The target was a DUF6894 domain-containing protein from Neorhizobium.

Target sequence: MKFFLHVDEQRGLIHDVEGIDFPSVEKAVLETFFGMRDIAADCLRSGEELTLKAIAIADETGFVFATITSHDVLQGLFPTFS

Starting antibody Fv, numbered sequentially along each chain: VH: EVQLVESGGGLIQPGGSLRLSCVVSGFTVSDHTMSWIRQAPGKGLEWVSVIGTNGSTLYADSVKGRFTISRDSSQNTLYLQMNSLRAEDTAVYYCARDDQLIDAWGQGTLVTVSS VL: DIQMTQSPSPLSASVGDRVTITCQASQDILFFLNWYQQKPGKAPKLLIHDASNLQAGVPSRFSGSGSGTDFTFTISSLQPEDIATYYCQQRLNVPRTFGGGTKVEIK

A model of the two together, with the target as the first chain:
Amino acid sequence: MKFFLHVDEQRGLIHDVEGIDFPSVEKAVLETFFGMRDIAADCLRSGEELTLKAIAIADETGFVFATITSHDVLQGLFPTFS
Amino acid sequence: EVQLVESGGGLIQPGGSLRLSCVVSGFTVSDHTMSWIRQAPGKGLEWVSVIGTNGSTLYADSVKGRFTISRDSSQNTLYLQMNSLRAEDTAVYYCARDDQLIDAWGQGTLVTVSS
Amino acid sequence: DIQMTQSPSPLSASVGDRVTITCQASQDILFFLNWYQQKPGKAPKLLIHDASNLQAGVPSRFSGSGSGTDFTFTISSLQPEDIATYYCQQRLNVPRTFGGGTKVEIK
């Protein structure tokens, strides 16, 4: 099944015009989550700012099945400061 | 003119089955994301199921395993197969075009599940 | 699941009054919030998409604002034809979730 991964970052929204095949929504969510985690890990290693805000997983019409945020990816990895 | 017309509702006993139909005109059913949304009498709106243009289907937890969304492009029709019906499934069921926004709704069909 | 909490419900107002309805999401939904109007015995109708954008043909007395978790829907001058129940709805994730509705009545 073809999904479109629209990337929301500091500079704006980057539309996925080609799409990516996954066997299910669940697989698309899982692969996207870990891909974002890898990006965040690379930022930590390099000391570069994480500019990625979210990735929306959509169909061809732009209907969003799920949105994965950088907050979701980092949740529980760091103490919450109150 | 965009039109969505639901049918197949009625009175059924708990454990029974119904199939709802939604005949669409003014667009091709398979070119759009389609949803079923229900409203229990005197209550609010509840999303039930969606079928994406890519064929992905998703369901509310309350109906998962009992309901099946499908479409037939040759008849330009959306379907909802409802099995193992329960009293809490009693509602008006709306067919909706749901590409990013629900910009077209049917008038609904009433399903009553009662002993 | 993203819970949508809508208030007030119900609401009574006079013709010409400014009516304000609020919607709060259980998590950040950015601008992905829609407002629907449902008149008795009718299907819902989309009025406002993505927090603040009016659908074509919707009177300018209707407006929306907000982002994140807190959203506001306003009728600047209530008209008799605005008697309806109003619903917010998030479009960030499946399951799509709606607020509980606000029934607007004329005094």

All structures and changes in binding described here were computed from predicted interfaces, not measured.

## Variant 1: VH Asn54 and VL Arg96

The binder was changed by VH Asn54 to Glu and VL Arg96 to Glu, and predicted binding was impaired. In the parent, here the starting design, VH Asn54 lay against target Met1 and hydrogen-bonded to the backbone of target Lys2. VL Arg96 rested on target Phe63 and bonded to the backbone of target Val64. The variant could not be placed reliably. Glutamate cannot donate a hydrogen bond to a backbone carbonyl, so either change might have been responsible. Neither was kept.

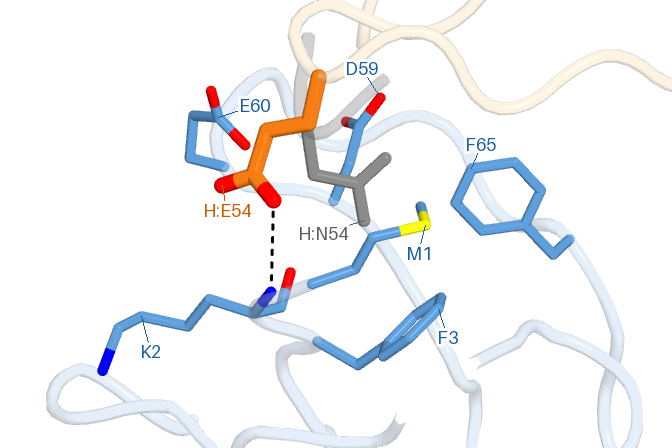
VH Asn54 to Glu near target Met1, Lys2, Asp59 and Glu60, with the old side chain gray, the new one orange and target residues blue. Dashes in these pictures mark polar contacts in a single prediction; a bond that most other predictions lack is treated as absent in the text.

## Variant 2: VH Asn54

The model said that VH Asn54 to Arg greatly weakened the interface. No dependable pose emerged, and the change was dropped. Arginine can donate hydrogen bonds, but I suspect it was too long to reproduce asparagine's close approach to the backbone of target Lys2.

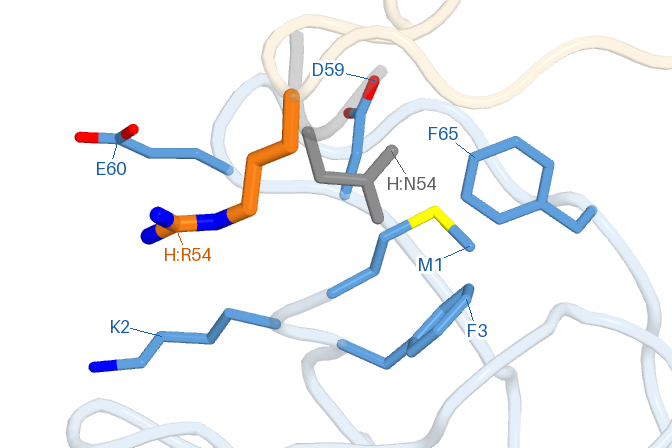
VH Asn54 to Arg, laid onto the parent's pose, near target Met1, Lys2 and Phe3.

## Variant 3: VL Val94

By the model's account, VL Val94 to Ile likely diminished binding, so valine stayed. This CDR-L3 residue sat against target Phe63 and Phe65 while its main chain hydrogen-bonded to that of Phe65. An extra methyl group may have crowded the rings, though the variant's pose was too uncertain to show it.

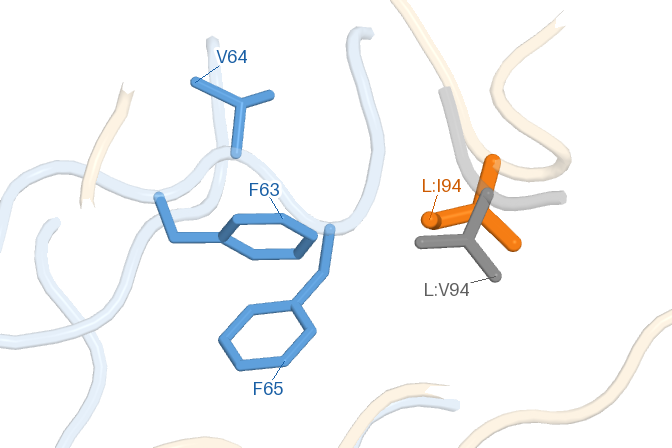
VL Val94 to Ile beside target Phe63, Val64 and Phe65.

## Variant 4: VH Thr53

Following VH Thr53 to Trp, predicted affinity stayed near the parent's. The backbone at this CDR-H2 position still bonded to target Asp59, and the indole retained the contact with target Thr61 while reaching Glu60. There was apparently room for a large ring, but little to gain from laying it against a charged loop residue. The parent was retained.

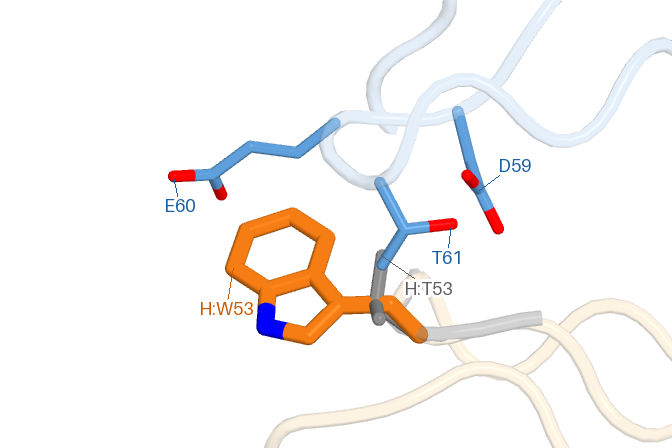
VH Thr53 to Trp beside target Asp59, Glu60 and Thr61.

## Variant 5: VH Ser56 and VL Val94

VH Ser56 to Phe was combined with VL Val94 to Ile, with essentially no net effect on predicted binding. Where serine had touched target Phe65, phenylalanine also reached target Met1 and Val25, and the isoleucine preserved valine's contacts. VH Gln100 gained a main-chain bond to target Thr61, but VH Thr53 lost its bond to target Asp59 and VH Leu58 left target Val25. Since the isoleucine alone had been unfavorable, the phenylalanine probably offset its cost. Neither change was carried forward.

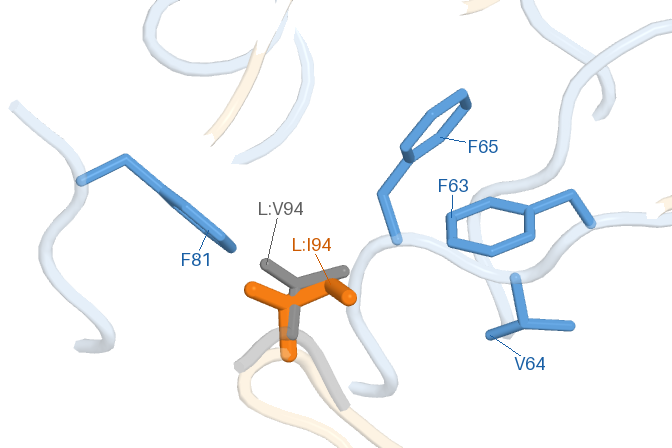
VL Val94 to Ile with target Phe63, Val64, Phe65 and Phe81.

## Variant 6: VH Thr33 and Leu58

In the model, VH Thr33 to His together with VH Leu58 to Gln severely weakened the interface. The threonine had hydrogen-bonded to target Asp59 and Thr61 and touched Phe63, while the leucine had covered target Val25 and Phe65. Without a trustworthy pose, I could only infer that histidine was too bulky for threonine's niche, that glutamine was too polar for the hydrophobic patch, or both. The pair was discarded.

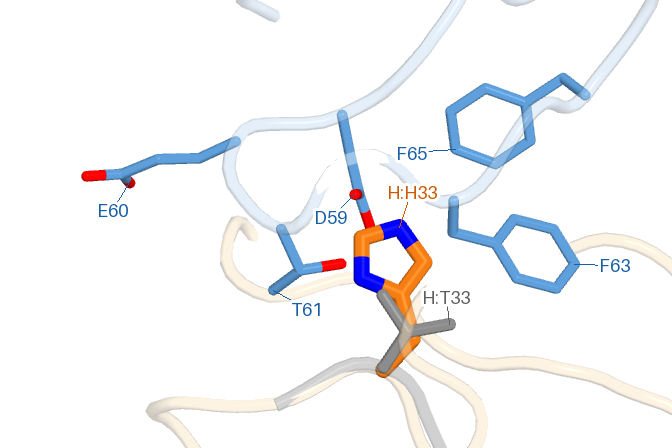
VH Thr33 to His, laid onto the parent's pose, near target Asp59, Thr61 and Phe63.

## Variant 7: VH Leu58

Going by the prediction, VH Leu58 to Trp likely reduced binding, and it was not kept. The complex was too uncertain to read contacts from. Tryptophan preserved the hydrophobic character facing target Val25 and Phe65, so the size or shape of its fused rings was the more plausible problem.

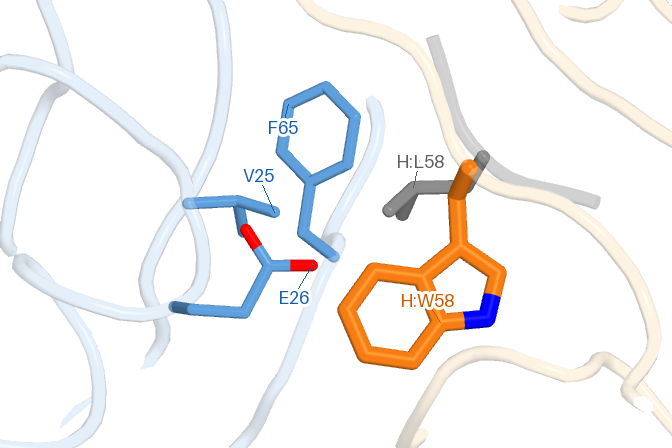
VH Leu58 to Trp near target Val25, Glu26 and Phe65.

## Variant 8: VH Asp98 and VL Leu92

After VH Asp98 to Gln and VL Leu92 to Tyr, predicted affinity increased, and this variant became the parent. Glutamine lay against target Phe63 as aspartate had, and tyrosine kept leucine's packing and backbone hydrogen bond with target Thr67. VH Asp99 actually lost its main-chain bond to target Phe63, and VL Asn93 its bond to the backbone of target Thr67, so the contacts did not explain the gain. Removing a charge beside a phenyl ring could have helped, as could tyrosine's broader surface, but the changes were never separated.

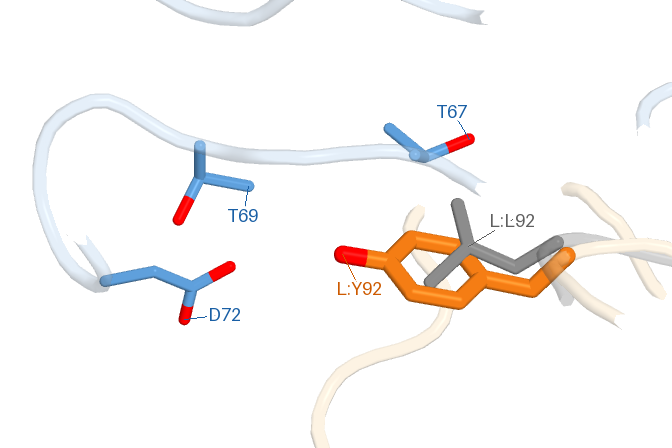
VL Leu92 to Tyr near target Thr67, Thr69 and Asp72.

## Variant 9: VH Gln100

The next change was VH Gln100 to Lys, and a large enhancement in predicted binding followed. Like glutamine, lysine lay over target Gly62. The new contacts were elsewhere: VL Phe32 met target Thr67, and VL Tyr92 formed a main-chain bond with that same residue. A positive charge may also have suited a target loop carrying Asp59 and Glu60, although no salt bridge appeared. The lysine was carried forward.

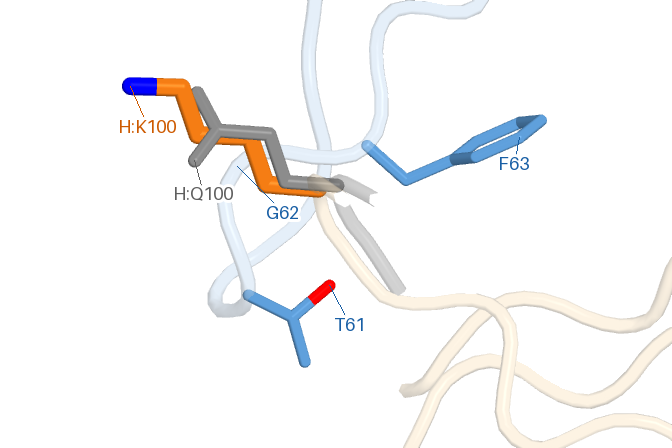
VH Gln100 to Lys beside target Thr61, Gly62 and Phe63.

## Variant 10: VH Tyr59 and VL Phe32

According to the model, VH Tyr59 to Glu with VL Phe32 to Met strengthened the interface, and both entered the parent. VH residue 59 had no consistent contact with the target before or after. In CDR-L1, methionine exchanged phenylalanine's contact with target Thr67 for one with target Val64. A flexible nonpolar chain is a natural partner for valine, but an indirect contribution from the glutamate could not be excluded.

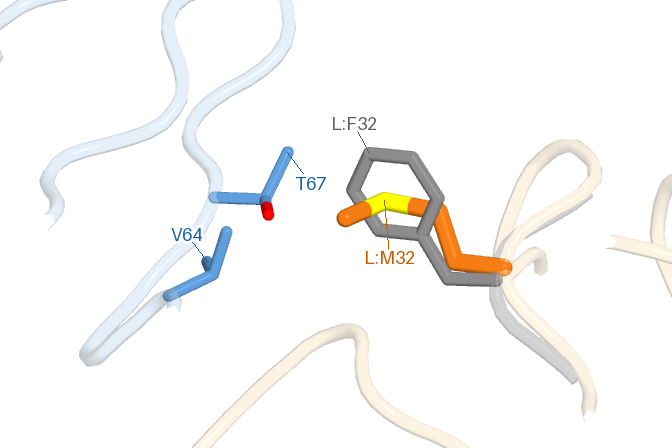
VL Phe32 to Met with target Val64 and Thr67.

## Variant 11: VH Ser56 and VL Arg96

From what the model said, VH Ser56 to Lys with VL Arg96 to Ala likely diminished binding sharply. Lysine touched target Met1 instead of Phe65, and alanine gave up arginine's hold on target Phe63 and the Val64 backbone. VH Thr53 and Asn54 also lost their hydrogen bonds to target Asp59 and Lys2, respectively. New contacts from VH to target Glu60 and Thr61 did not compensate. Both variants lacking VL Arg96 had fared poorly, suggesting that it mattered, though each carried a second change. The parent stood.

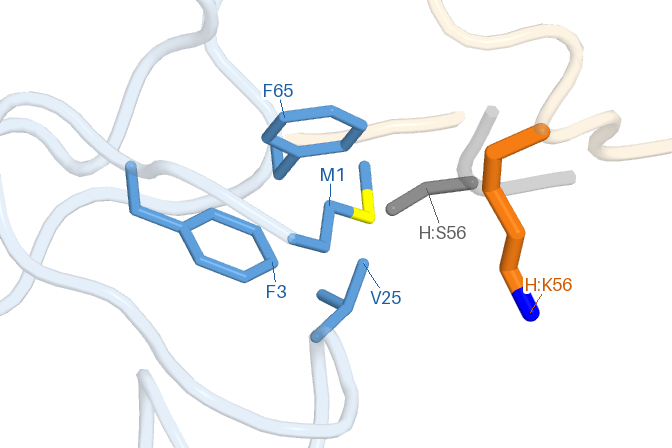
VH Ser56 to Lys among target Met1, Phe3, Val25 and Phe65.

## Variant 12: VL Asn93

With VL Asn93 to Thr, computed affinity decreased relative to the parent. By this stage the parent's asparagine was again bonded to the backbone of target Thr67, whereas threonine bonded to the backbone of target Phe65. The shorter side chain seemed to have settled for a less useful partner, and asparagine stayed.

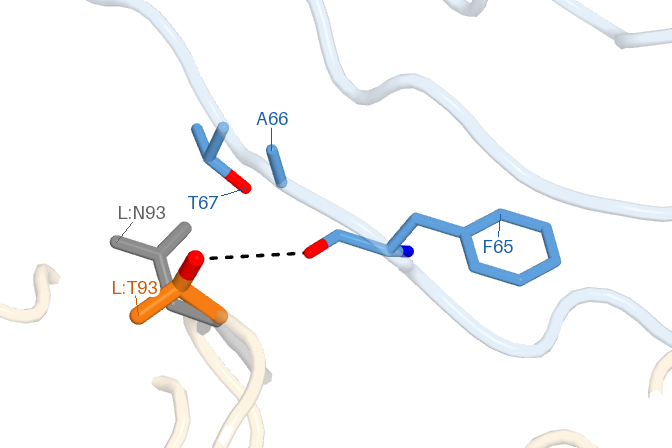
VL Asn93 to Thr alongside target Phe65, Ala66 and Thr67.

## Variant 13: VL Arg91 and Val94

The binder received VL Arg91 to Gln and VL Val94 to Thr, and modelled binding was heavily impaired. The arginine had only grazed target Gly62 and Val64, and glutamine grazed Val64 alone. Threonine kept the main-chain pairing with target Phe65 and added a side-chain bond to that backbone, but lost valine's packing against target Phe63 and Phe65. Trading hydrophobic contact for a hydrogen bond was plausibly costly, though losing the positive charge may also have counted. Both changes were dropped.

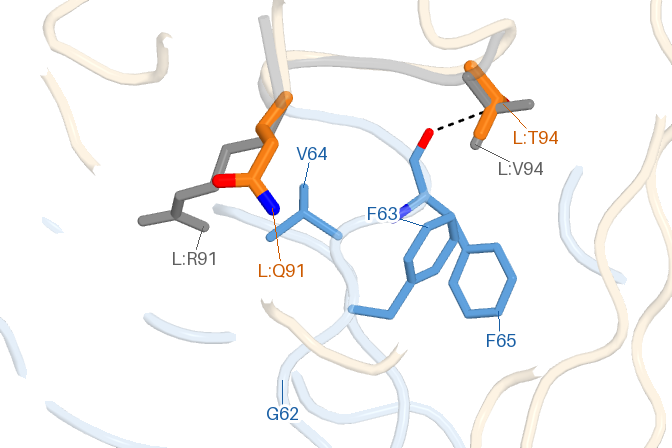
VL Val94 to Thr and VL Arg91 to Gln along target Gly62 to Phe65.

## Variant 14: VH Leu58

The model indicated that VH Leu58 to Phe strengthened the interface, and the variant became the parent. The contacts offered no explanation, because leucine had touched target Val25 and Phe65 while phenylalanine made no persistent contact with the target. Tryptophan had been unfavorable here in an earlier parent, so this did not imply a general preference for aromatic rings.

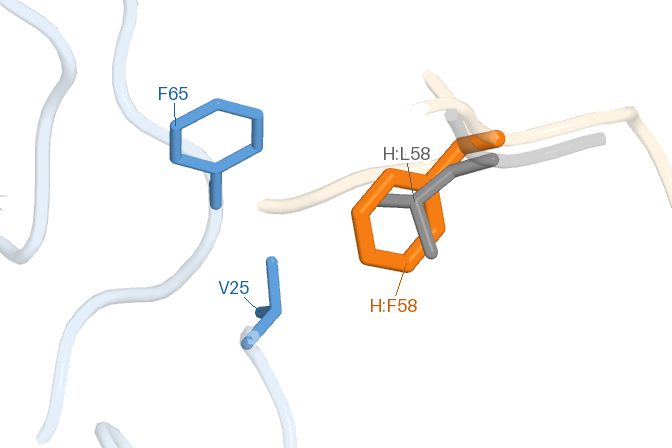
VH Leu58 to Phe with target Val25 and Phe65.

## Variant 15: VH Asp99

On the model's evidence, VH Asp99 to Trp likely cost a great deal of binding, and it was rejected. Both residues lay against target Thr61, so the contacts did not reveal why. Replacing a small carboxylate with an indole may have disturbed the shape of CDR-H3.

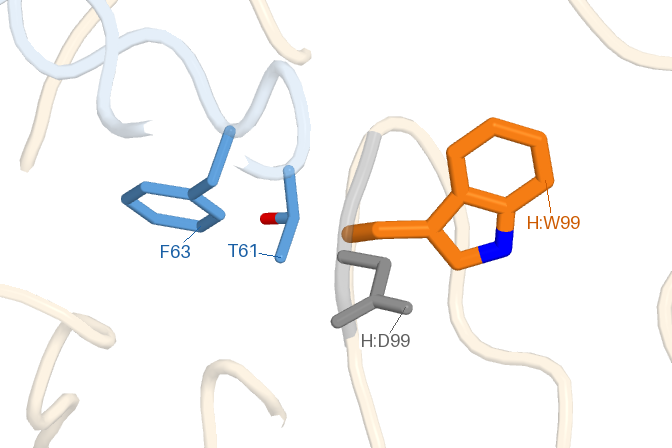
VH Asp99 to Trp beside target Thr61 and Phe63.

## The resulting design

The best design was variant 14, predicted to bind far better than the start and modelled with a confident interface. It carried VH Leu58 to Phe, Tyr59 to Glu, Asp98 to Gln and Gln100 to Lys, with VL Phe32 to Met and Leu92 to Tyr.

Final sequence: VH: EVQLVESGGGLIQPGGSLRLSCVVSGFTVSDHTMSWIRQAPGKGLEWVSVIGTNGSTFEADSVKGRFTISRDSSQNTLYLQMNSLRAEDTAVYYCARQDKLIDAWGQGTLVTVSS VL: DIQMTQSPSPLSASVGDRVTITCQASQDILFMLNWYQQKPGKAPKLLIHDASNLQAGVPSRFSGSGSGTDFTFTISSLQPEDIATYYCQQRYNVPRTFGGGTKVEIK

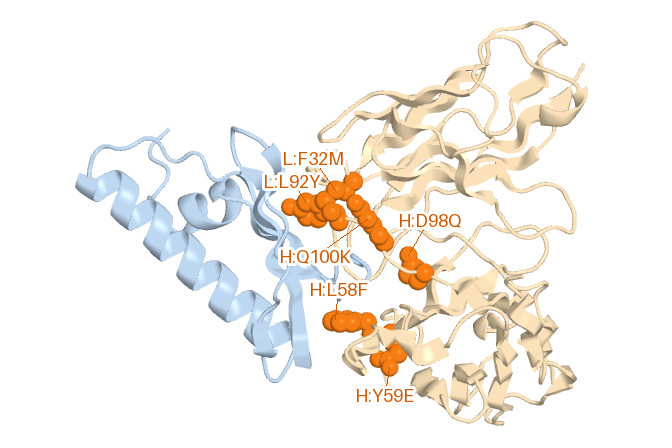
The whole final complex, with the target pale blue, the binder pale orange and side chains that differ from the start as orange spheres.

## What the predictions favored

The predictions favored a binder that gripped the target's loop and strand from Asp59 to Thr67, covering its phenylalanines and hydrogen-bonding to its backbone. Target Phe63 was central, surrounded by VH Thr33, Val50 and Gln98 and by VL Val94 and Arg96. The preferred designs kept a compact nonpolar side chain at VL 94, small polar ones at VH 33 and 54, and donors able to reach the target backbone at VL 93 and 96.

Around that core, the clearest predicted gains came from lysine at VH 100 and phenylalanine at VH 58. Neutral glutamine at VH 98 with tyrosine at VL 92, and methionine at VL 32 with glutamate at VH 59, were favored as pairs.

The predictions argued against arginine at VH 54, tryptophan at VH 58 or 99, threonine at VL 93 and, on its own, isoleucine at VL 94. Paired changes also cautioned against enlarging VH Thr33, making VL Val94 polar or replacing VL Arg96. Extra contacts alone did not reliably improve predicted binding, and every gain left the packing around target Phe63 in place.